How do you grip a patch of protein where oily side chains lie right beside charges and exposed backbone? A binder has to cover the nonpolar parts while leaving each polar group either a partner or access to water. That is the problem facing a nanobody against this target, a MoaD family protein from Methanosarcinaceae. All structures and binding outcomes here come from computation, not measurement.

The target sequence: MANVKVKLFANLREIAQTSSLSLTGDSVKEVLLSLTEQYPALKELVFEAGTDAKLCGYINVFLNGNNIKHMEGLETVLSDDDELGIFPPVSGG

The starting nanobody: QVQLQESGGGLVQAGGSLRLSCAASGSIDDNFLLGWYRQAPGKQRELVAVIHRDYINYADSVKGRFTISRDNAKNTVYLQMDSLRPEDTAVYYCNAIDLSDGFAEYWGQGTQVTVSS

Structure prediction before any mutation:
């Protein structure tokens, strides 16, 4: 499993009481599941209600400068020392 | 390193308009996520608008009234604020995040916007 640094922005920092943490996972989905398990209040901001299989359509997740919506989305494969930046929806999320 | 300098704040009557500018002291390229935040007295700093390449988002409270834009030639990001309301009163901060490596984050000093009724 890859060790990944996750950086939180905007109100996500206040909900998690941190701006950065390290998580493990082989895919963006696995890392985001670990994140929302550790911080349940983030779950409905990150995933669509009632599922952990679909990212909220207005959240932005960047992997090393690239939005994952232009990659493989939640199935994007991660490597050690990858960095994810997570930005909440600004307009109604 | 990047330094950000806001301008354009001031006192305006409700219904009026202001345009905030944020000049960057260094090259910001299309790998930067640029944004405006605001903080009213006694409240948490909140995200108002962001822009990165073709992706633009706004807080629900300002959608339809505020417009974020950038001018790459002038190395400047703008917030056009129309139909201002007293609840828009806050210190507005420019923010830039280098998405290409490390998510390095830069803030301006803030500019006061006061909307009177």
């Amino acid at each position: 499993m890859a060790n990944v640094k996750v950086k939180l922005f905007a109100n996500l920092r206040e909900i998690a009481q941190t701006s950065s943490l390290s998580l493990t996972g082989d895919s963006v989905k696995e890392v985001l599941l670990s994140l929302t398990e550790q911080y349940p209040a983030l779950k409905e901001l990150v995933f669509e209600a009632g599922t952990d299989a679909k990212l909220c359509g207005y959240i932005n997740v960047f992997l090393n400068g690239n939005n994952i919506k232009h990659m493989e989305g939640l199935e994007t494969v991660l490597s050690d020392d990858d960095e994810l930046g997570i930005f909440p929806p600004v307009s109604g999320g | 390193q990047v330094q950000l300098q806001e301008s354009g704040g001031g006192l305006v009557q409700a219904g009026g308009s202001l345009r905030l500018s944020c000049a960057a002291s260094g090259s910001i390229d299309d790998n930067f996520l640029l944004g405006w935040y605001r903080q009213a007295p006694g409240k948490q700093r909140e995200l108002v608008a962001v822009i990165h390449r073709d992706y633009i988002n706004y807080a629900d409270s300002v959608k339809g009234r505020f417009t974020i834009s950038r001018d790459n030639a002038k190395n400047t990001v703008y917030l056009q604020m129309d139909s201002l309301r007293p609840e828009d009163t806050a210190v507005y901060y420019c923010n830039a995040i280098d998405l290409s490596d490390g998510f390095a984050e830069y803030w301006g000093q803030g500019t006061q916007v006061t909307v009177s009724s």

Numbering runs sequentially along each chain, without an antibody scheme. The site includes the target's aromatic Phe9, Phe62 and Phe87, along with Val90 and the charged Lys7, Arg13, Lys69 and Glu83. The starting nanobody meets it largely through its CDR3 loop, with other contacts from CDR1, CDR2 and the framework. Each trial alters the best design so far, the incumbent, and is judged against it.

What does Y58M do in CDR2, where the binder's Tyr58 only grazes the target's Val90? The substitution is predicted to be harmless but no improvement, so the incumbent stays. Methionine brushes the target's Val90 and Ser91, probably too lightly to matter.

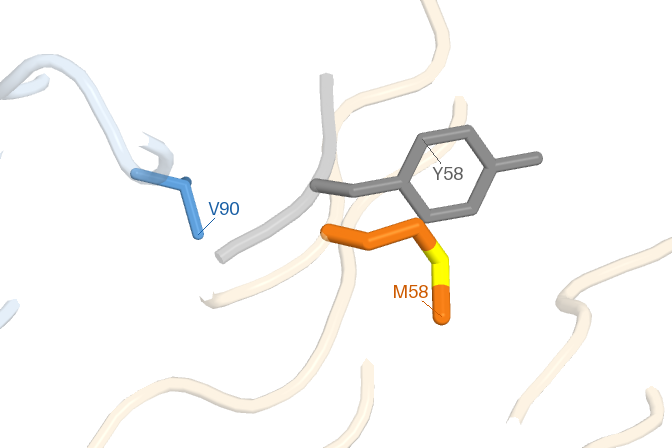
Y58M is shown near the target's Val90, with the old side chain gray, the new one orange and target residues blue. Here and below, any dashes link polar atoms that lie close in one sampled model; the text follows the consensus of the predictions, so the two can differ.

What about L99N with F103I in CDR3? The binder's Leu99 rests on the target's Phe62 and Phe87 and shares a backbone hydrogen bond with Gly65. Its Phe103 lies against the target's Lys7, Phe9, Phe62 and the stretch from Glu83 to Gly85. This variant is predicted to bind more weakly and is dropped. It cannot be placed reliably on the target, perhaps because it gives up nonpolar surface at both positions.

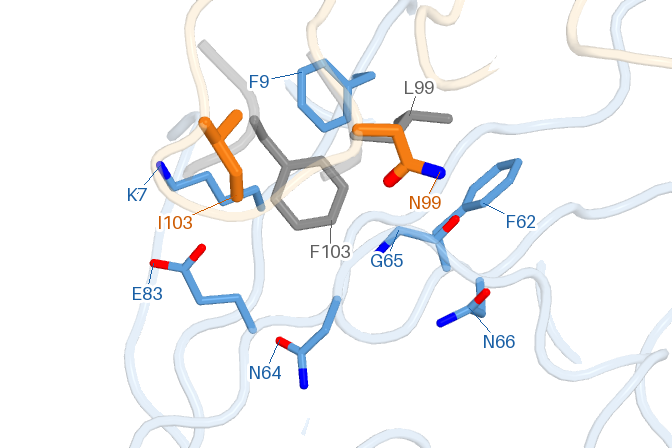
L99N and F103I are laid onto the earlier design's pose, near target residues including Phe9, Phe62 and Gly65.

How does Y55V fare alongside G102D? The binder's Tyr55 has no steady partner, while the backbone of its Gly102 hydrogen-bonds to the target's Lys7. The pair is expected to hurt and is not kept. No dependable complex emerges, so contacts cannot explain the loss.

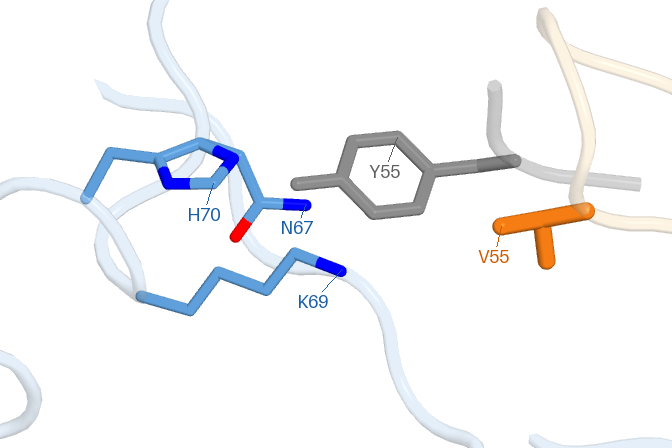
Y55V appears beside the target's Asn67, Lys69 and His70.

What happens with L99W alone, replacing the leucine that sits on the target's Phe62 and Phe87? The result is a predicted loss, and leucine stays. The variant's placement is uncertain, but tryptophan may be too bulky to fit while the backbone keeps its bond to the target's Gly65.

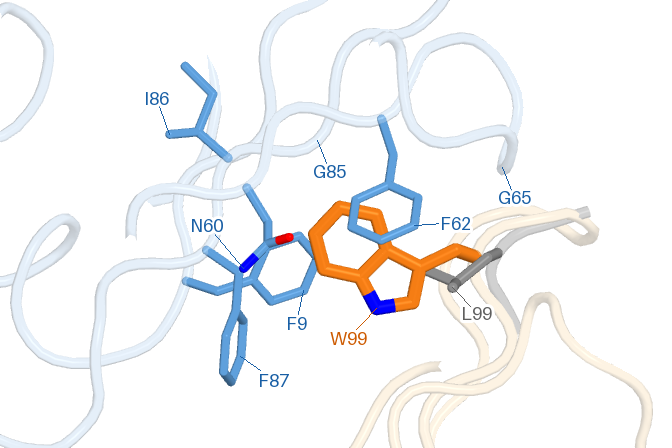
L99W is shown among target residues including Phe62, Gly65 and Phe87.

Where do Y55E and N57Q lead in CDR2? The binder's Tyr55 makes no lasting contact, and its Asn57 leans on the target's Val90. This design is predicted to bind far more tightly and becomes the incumbent. Glu55 forms a salt bridge with the target's Lys69 and a hydrogen bond to its His70. Gln57 keeps the Val90 contact and hydrogen-bonds to the backbone of the target's Tyr58, while the binder's Leu47 loses touch with the target's Ala10. A complementary charge and a longer amide plausibly reach partners that were going unused, though their contributions cannot be separated.

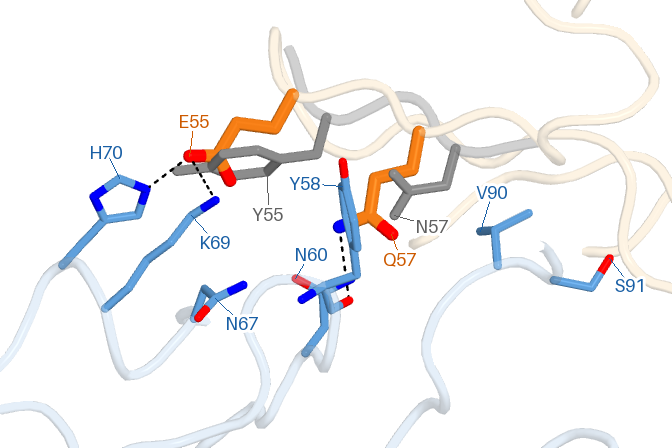
Y55E and N57Q are drawn with target residues including Tyr58, Lys69, His70 and Val90.

Does E55D matter, shortening the acid that meets the target's Lys69 and His70? Predicted binding is about the same, so Glu55 remains. Aspartate keeps both interactions and also nestles against His70, while the binder's His52 and Arg53 gain hydrogen bonds to the target's Gly65 backbone. Charge seems to count for more than length here.

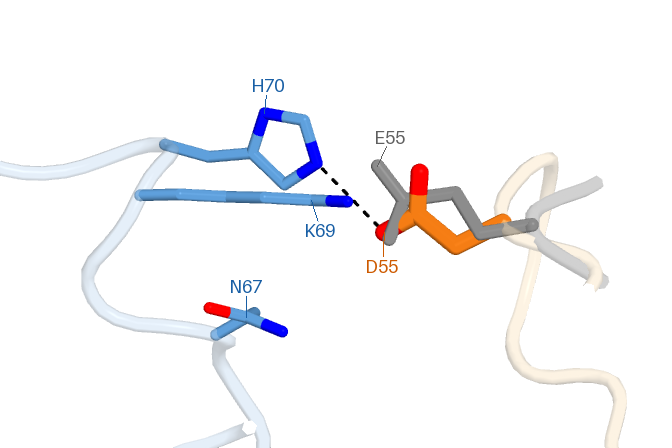
E55D is shown with the target's Asn67, Lys69 and His70.

How is L99Y received, where leucine now contacts the target's Phe62, Gly65 and Phe87? The variant is expected to be a much weaker binder and is set aside. It has no trustworthy bound structure. As with tryptophan, a large ring may crowd a space that suits leucine.

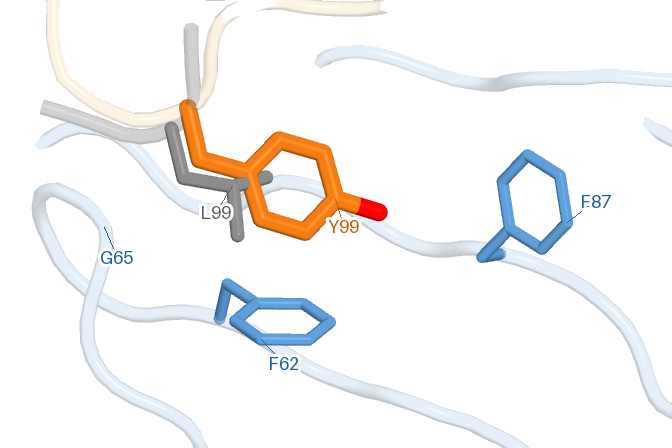
L99Y appears with the target's Phe62, Gly65 and Phe87.

What comes of F103Y, which adds a hydroxyl to the ring lying among the target's Lys7, Phe9, Phe62 and Glu83 to Gly85? It is predicted to be harmful, and Phe103 stays. Tyrosine finds hydrogen bonds to the target's backbone at Phe62, Asn64, Gly65, Glu83 and Gly85, but gives up packing against Glu83 and Leu84. The binder's His52 also loses contact with the target's Phe62. The new bonds may not repay the cost of stripping water from a hydroxyl and disturbing the fit.

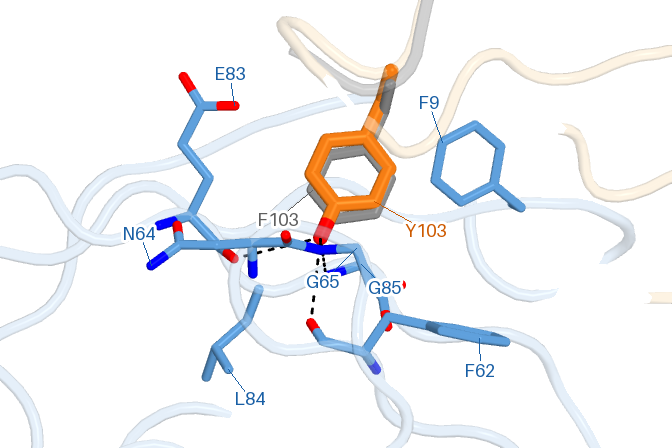
F103Y is surrounded by target residues including Phe9, Phe62, Glu83 and Gly85.

Do Y58I and S100D change anything? The binder's Tyr58 skims the target's Val90, and its Ser100 skims the target's Asn64 and Gly65. The pair is predicted to be neutral, leaving the incumbent in place. Ile58 makes a backbone hydrogen bond to the target's Ser91, and Asp100 stays as loosely engaged as serine. Both side chains probably lie at the margin of the interface.

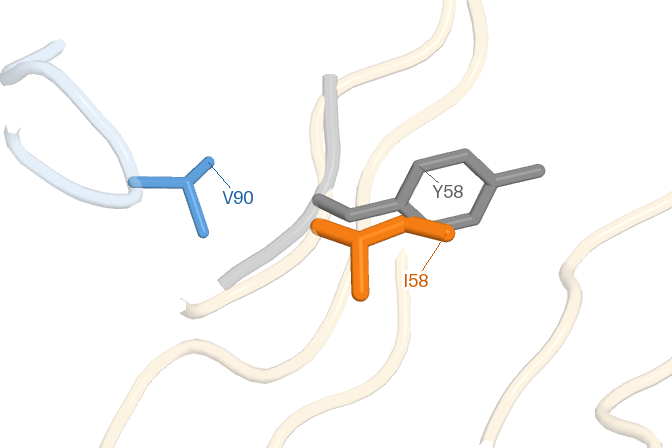
Y58I is drawn next to the target's Val90.

And Q57M with E105W? The binder's Gln57 bonds to the target's Tyr58 backbone and touches its Val90, while the binder's Glu105 lies on the target's Phe9 and pairs with its Arg13. A large predicted loss follows, and neither is kept. The arrangement of the complex is unclear, but methionine lacks glutamine's amide and tryptophan cannot form a salt bridge, so either could be responsible.

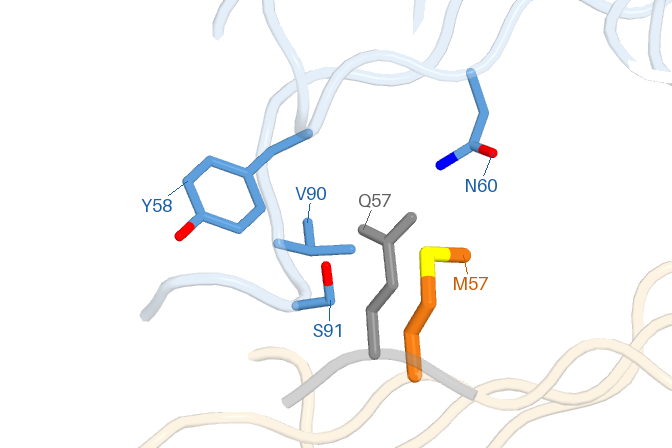
Q57M is shown with the target's Tyr58, Asn60, Val90 and Ser91.

What if L99Y is combined with F103I, changing residues that together cover the target's Phe9, Phe62 and Phe87? The variant is predicted to bind far more weakly and is discarded. No convincing placement is found. L99Y was already a large predicted loss alone, so this says little about isoleucine.

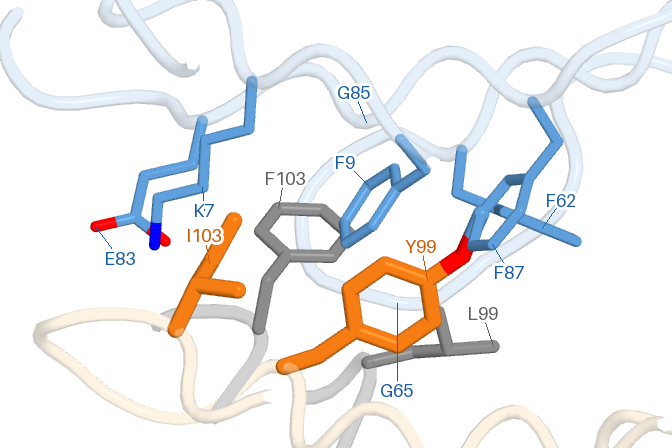
L99Y and F103I appear among target residues including Phe9, Phe62 and Phe87.

How do Y58D and I97K play out? The binder's Tyr58 only just reaches the target's Val90, whereas its Ile97 presses on the target's Phe9 and Phe87. They are expected to hurt badly, and the incumbent holds. The bound geometry is unresolved. Burying lysine's charge against aromatic rings is a likely cost, although aspartate may contribute.

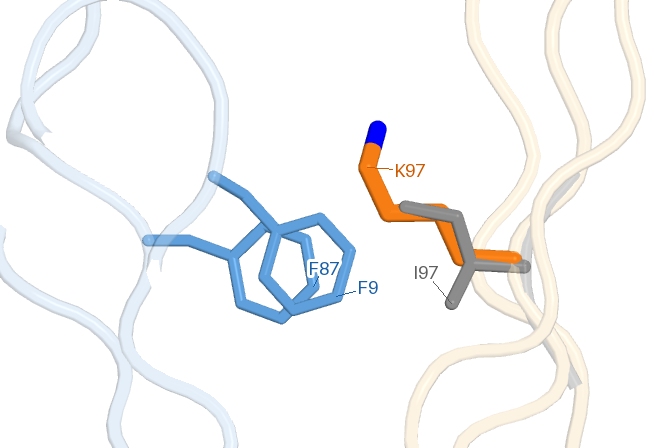
I97K is laid onto the earlier design's pose beside the target's Phe9 and Phe87.

What follows from S100R and G102S? The binder's Ser100 lightly touches the target's Asn64 and Gly65, and its Gly102 bonds through the backbone to the target's Lys7. The pair is predicted to be helpful, and both join the incumbent. Arg100 settles against Gly65, while Ser102 keeps the Lys7 bond and adds a hydrogen bond to the target's Glu83. Either new contact might steady the loop.

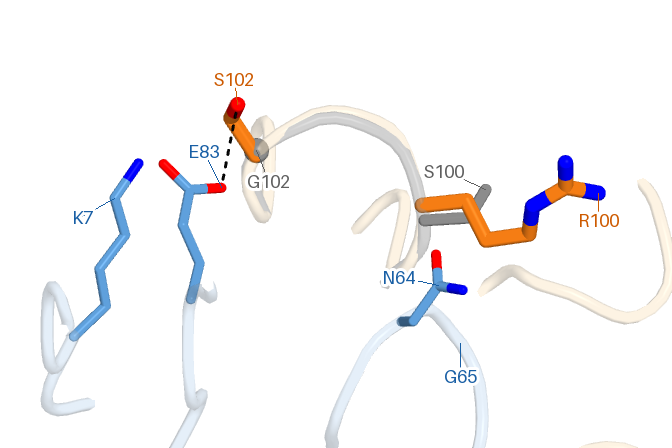
S100R and G102S are shown with the target's Lys7, Asn64, Gly65 and Glu83.

How does this incumbent respond to L99N with F103Y? Its Leu99 still meets the target's Phe62, Gly65 and Phe87, and its Phe103 still lies by the target's Phe9 and Phe62. The predicted loss is large, so both are rejected. The variant lacks a well-defined binding position, possibly because both substitutions bring polar groups onto a nonpolar surface.

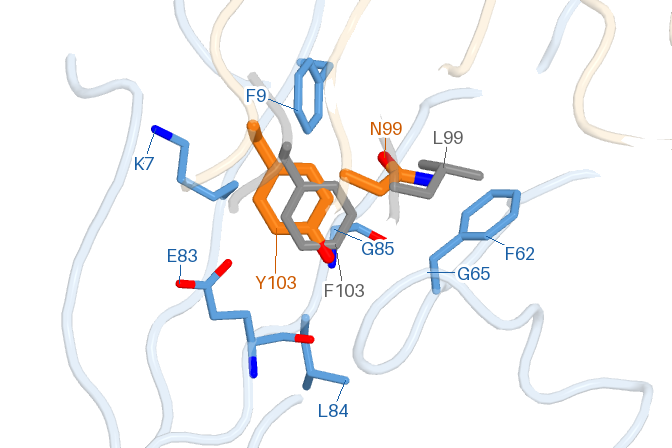
L99N and F103Y are drawn with target residues including Phe9, Phe62 and Gly65.

What is the effect of L33Y in CDR1, where leucine touches the target's Phe62 and Phe87? This design is expected to be a stronger binder and becomes the incumbent. Tyr33 contacts the same rings, and the binder's Gln57 gains a hydrogen bond to the target's Val90 backbone. There seems to be room here for a broad aromatic side chain to cover the patch more fully.

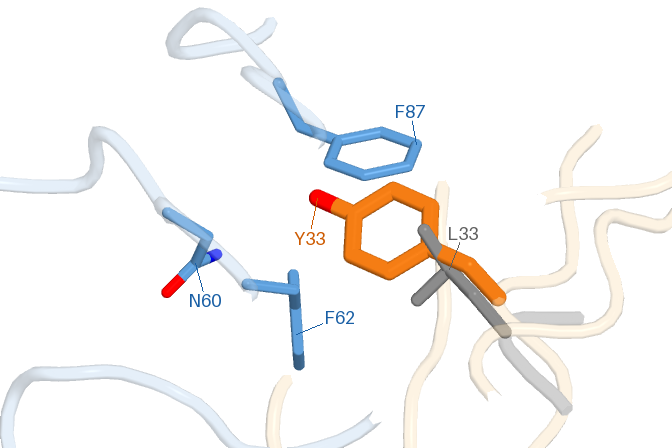
L33Y appears beside the target's Asn60, Phe62 and Phe87.

What do Q57L and F103L bring? The binder's Gln57 touches the target's Val90 and bonds to its backbone, and Phe103 now counts the target's Phe87 among its neighbours too. The variant is predicted to bind much more weakly and goes no further. Its contacts cannot be assigned with confidence. Losing the amide, the ring or both could account for the result.

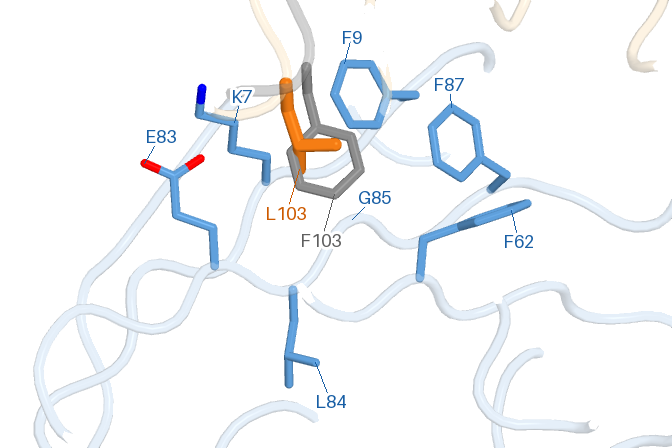
F103L is shown among target residues including Phe9, Phe62 and Phe87.

How about Y33L with R100A? The binder's Tyr33 lies on the target's Phe62 and Phe87, while its Arg100 now only skirts the target's Asn64, Gly65 and Asn66. The pair is predicted to be very harmful and is not adopted. Leu33 reaches only Phe87, and Ala100 grazes Gly65. The binder's Leu99 gains packing against Gly65, but the target's Val90 loses its contact with the binder's Val50 and its hydrogen bond with Gln57. Undoing L33Y probably explains some of this, though removing arginine may matter too.

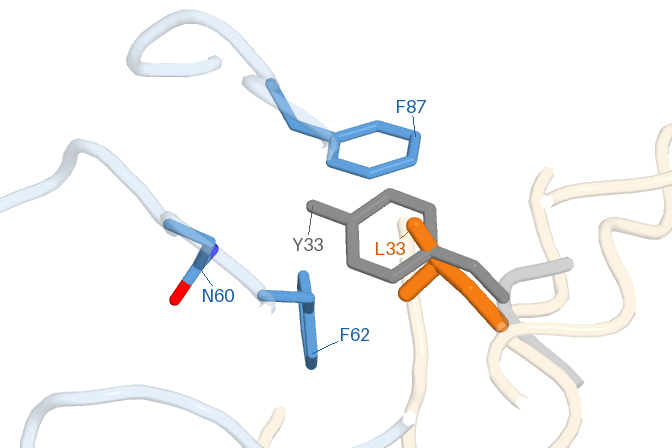
Y33L is drawn with the target's Asn60, Phe62 and Phe87.

The best design overall carries L33Y, Y55E, N57Q, S100R and G102S, and is predicted to bind far more tightly than the starting nanobody.

Its sequence: QVQLQESGGGLVQAGGSLRLSCAASGSIDDNFYLGWYRQAPGKQRELVAVIHRDEIQYADSVKGRFTISRDNAKNTVYLQMDSLRPEDTAVYYCNAIDLRDSFAEYWGQGTQVTVSS

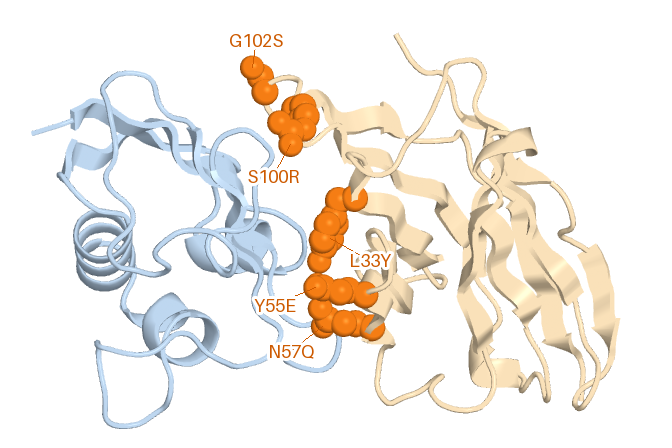
The whole final complex shows the target in pale blue and the binder in pale orange, with side chains that differ from the start as orange spheres.

For this target, the predictions favor a closely fitted, mostly nonpolar cover over its Phe9, Phe62 and Phe87, supplied by the binder's Tyr33, Ile97, Leu99 and Phe103. Shape matters at each position: single substitutions favor tyrosine over leucine at 33, leucine over large rings at 99, and phenylalanine over tyrosine at 103.

Around that core, they favor an acid of either length at binder position 55 for the target's Lys69, Gln57 for the target's backbone at Val90, Ser102 for its Glu83, and Glu105 for its Arg13. Those preferences, like that for Arg100, rest largely on paired substitutions and are less certain. Binder position 58 appears to tolerate other nonpolar side chains. The changes to avoid, as modelled, are extra bulk at 99, new polarity or charge at 97, 99 or 103, and nonpolar replacements for the binder's polar contacts around the rim.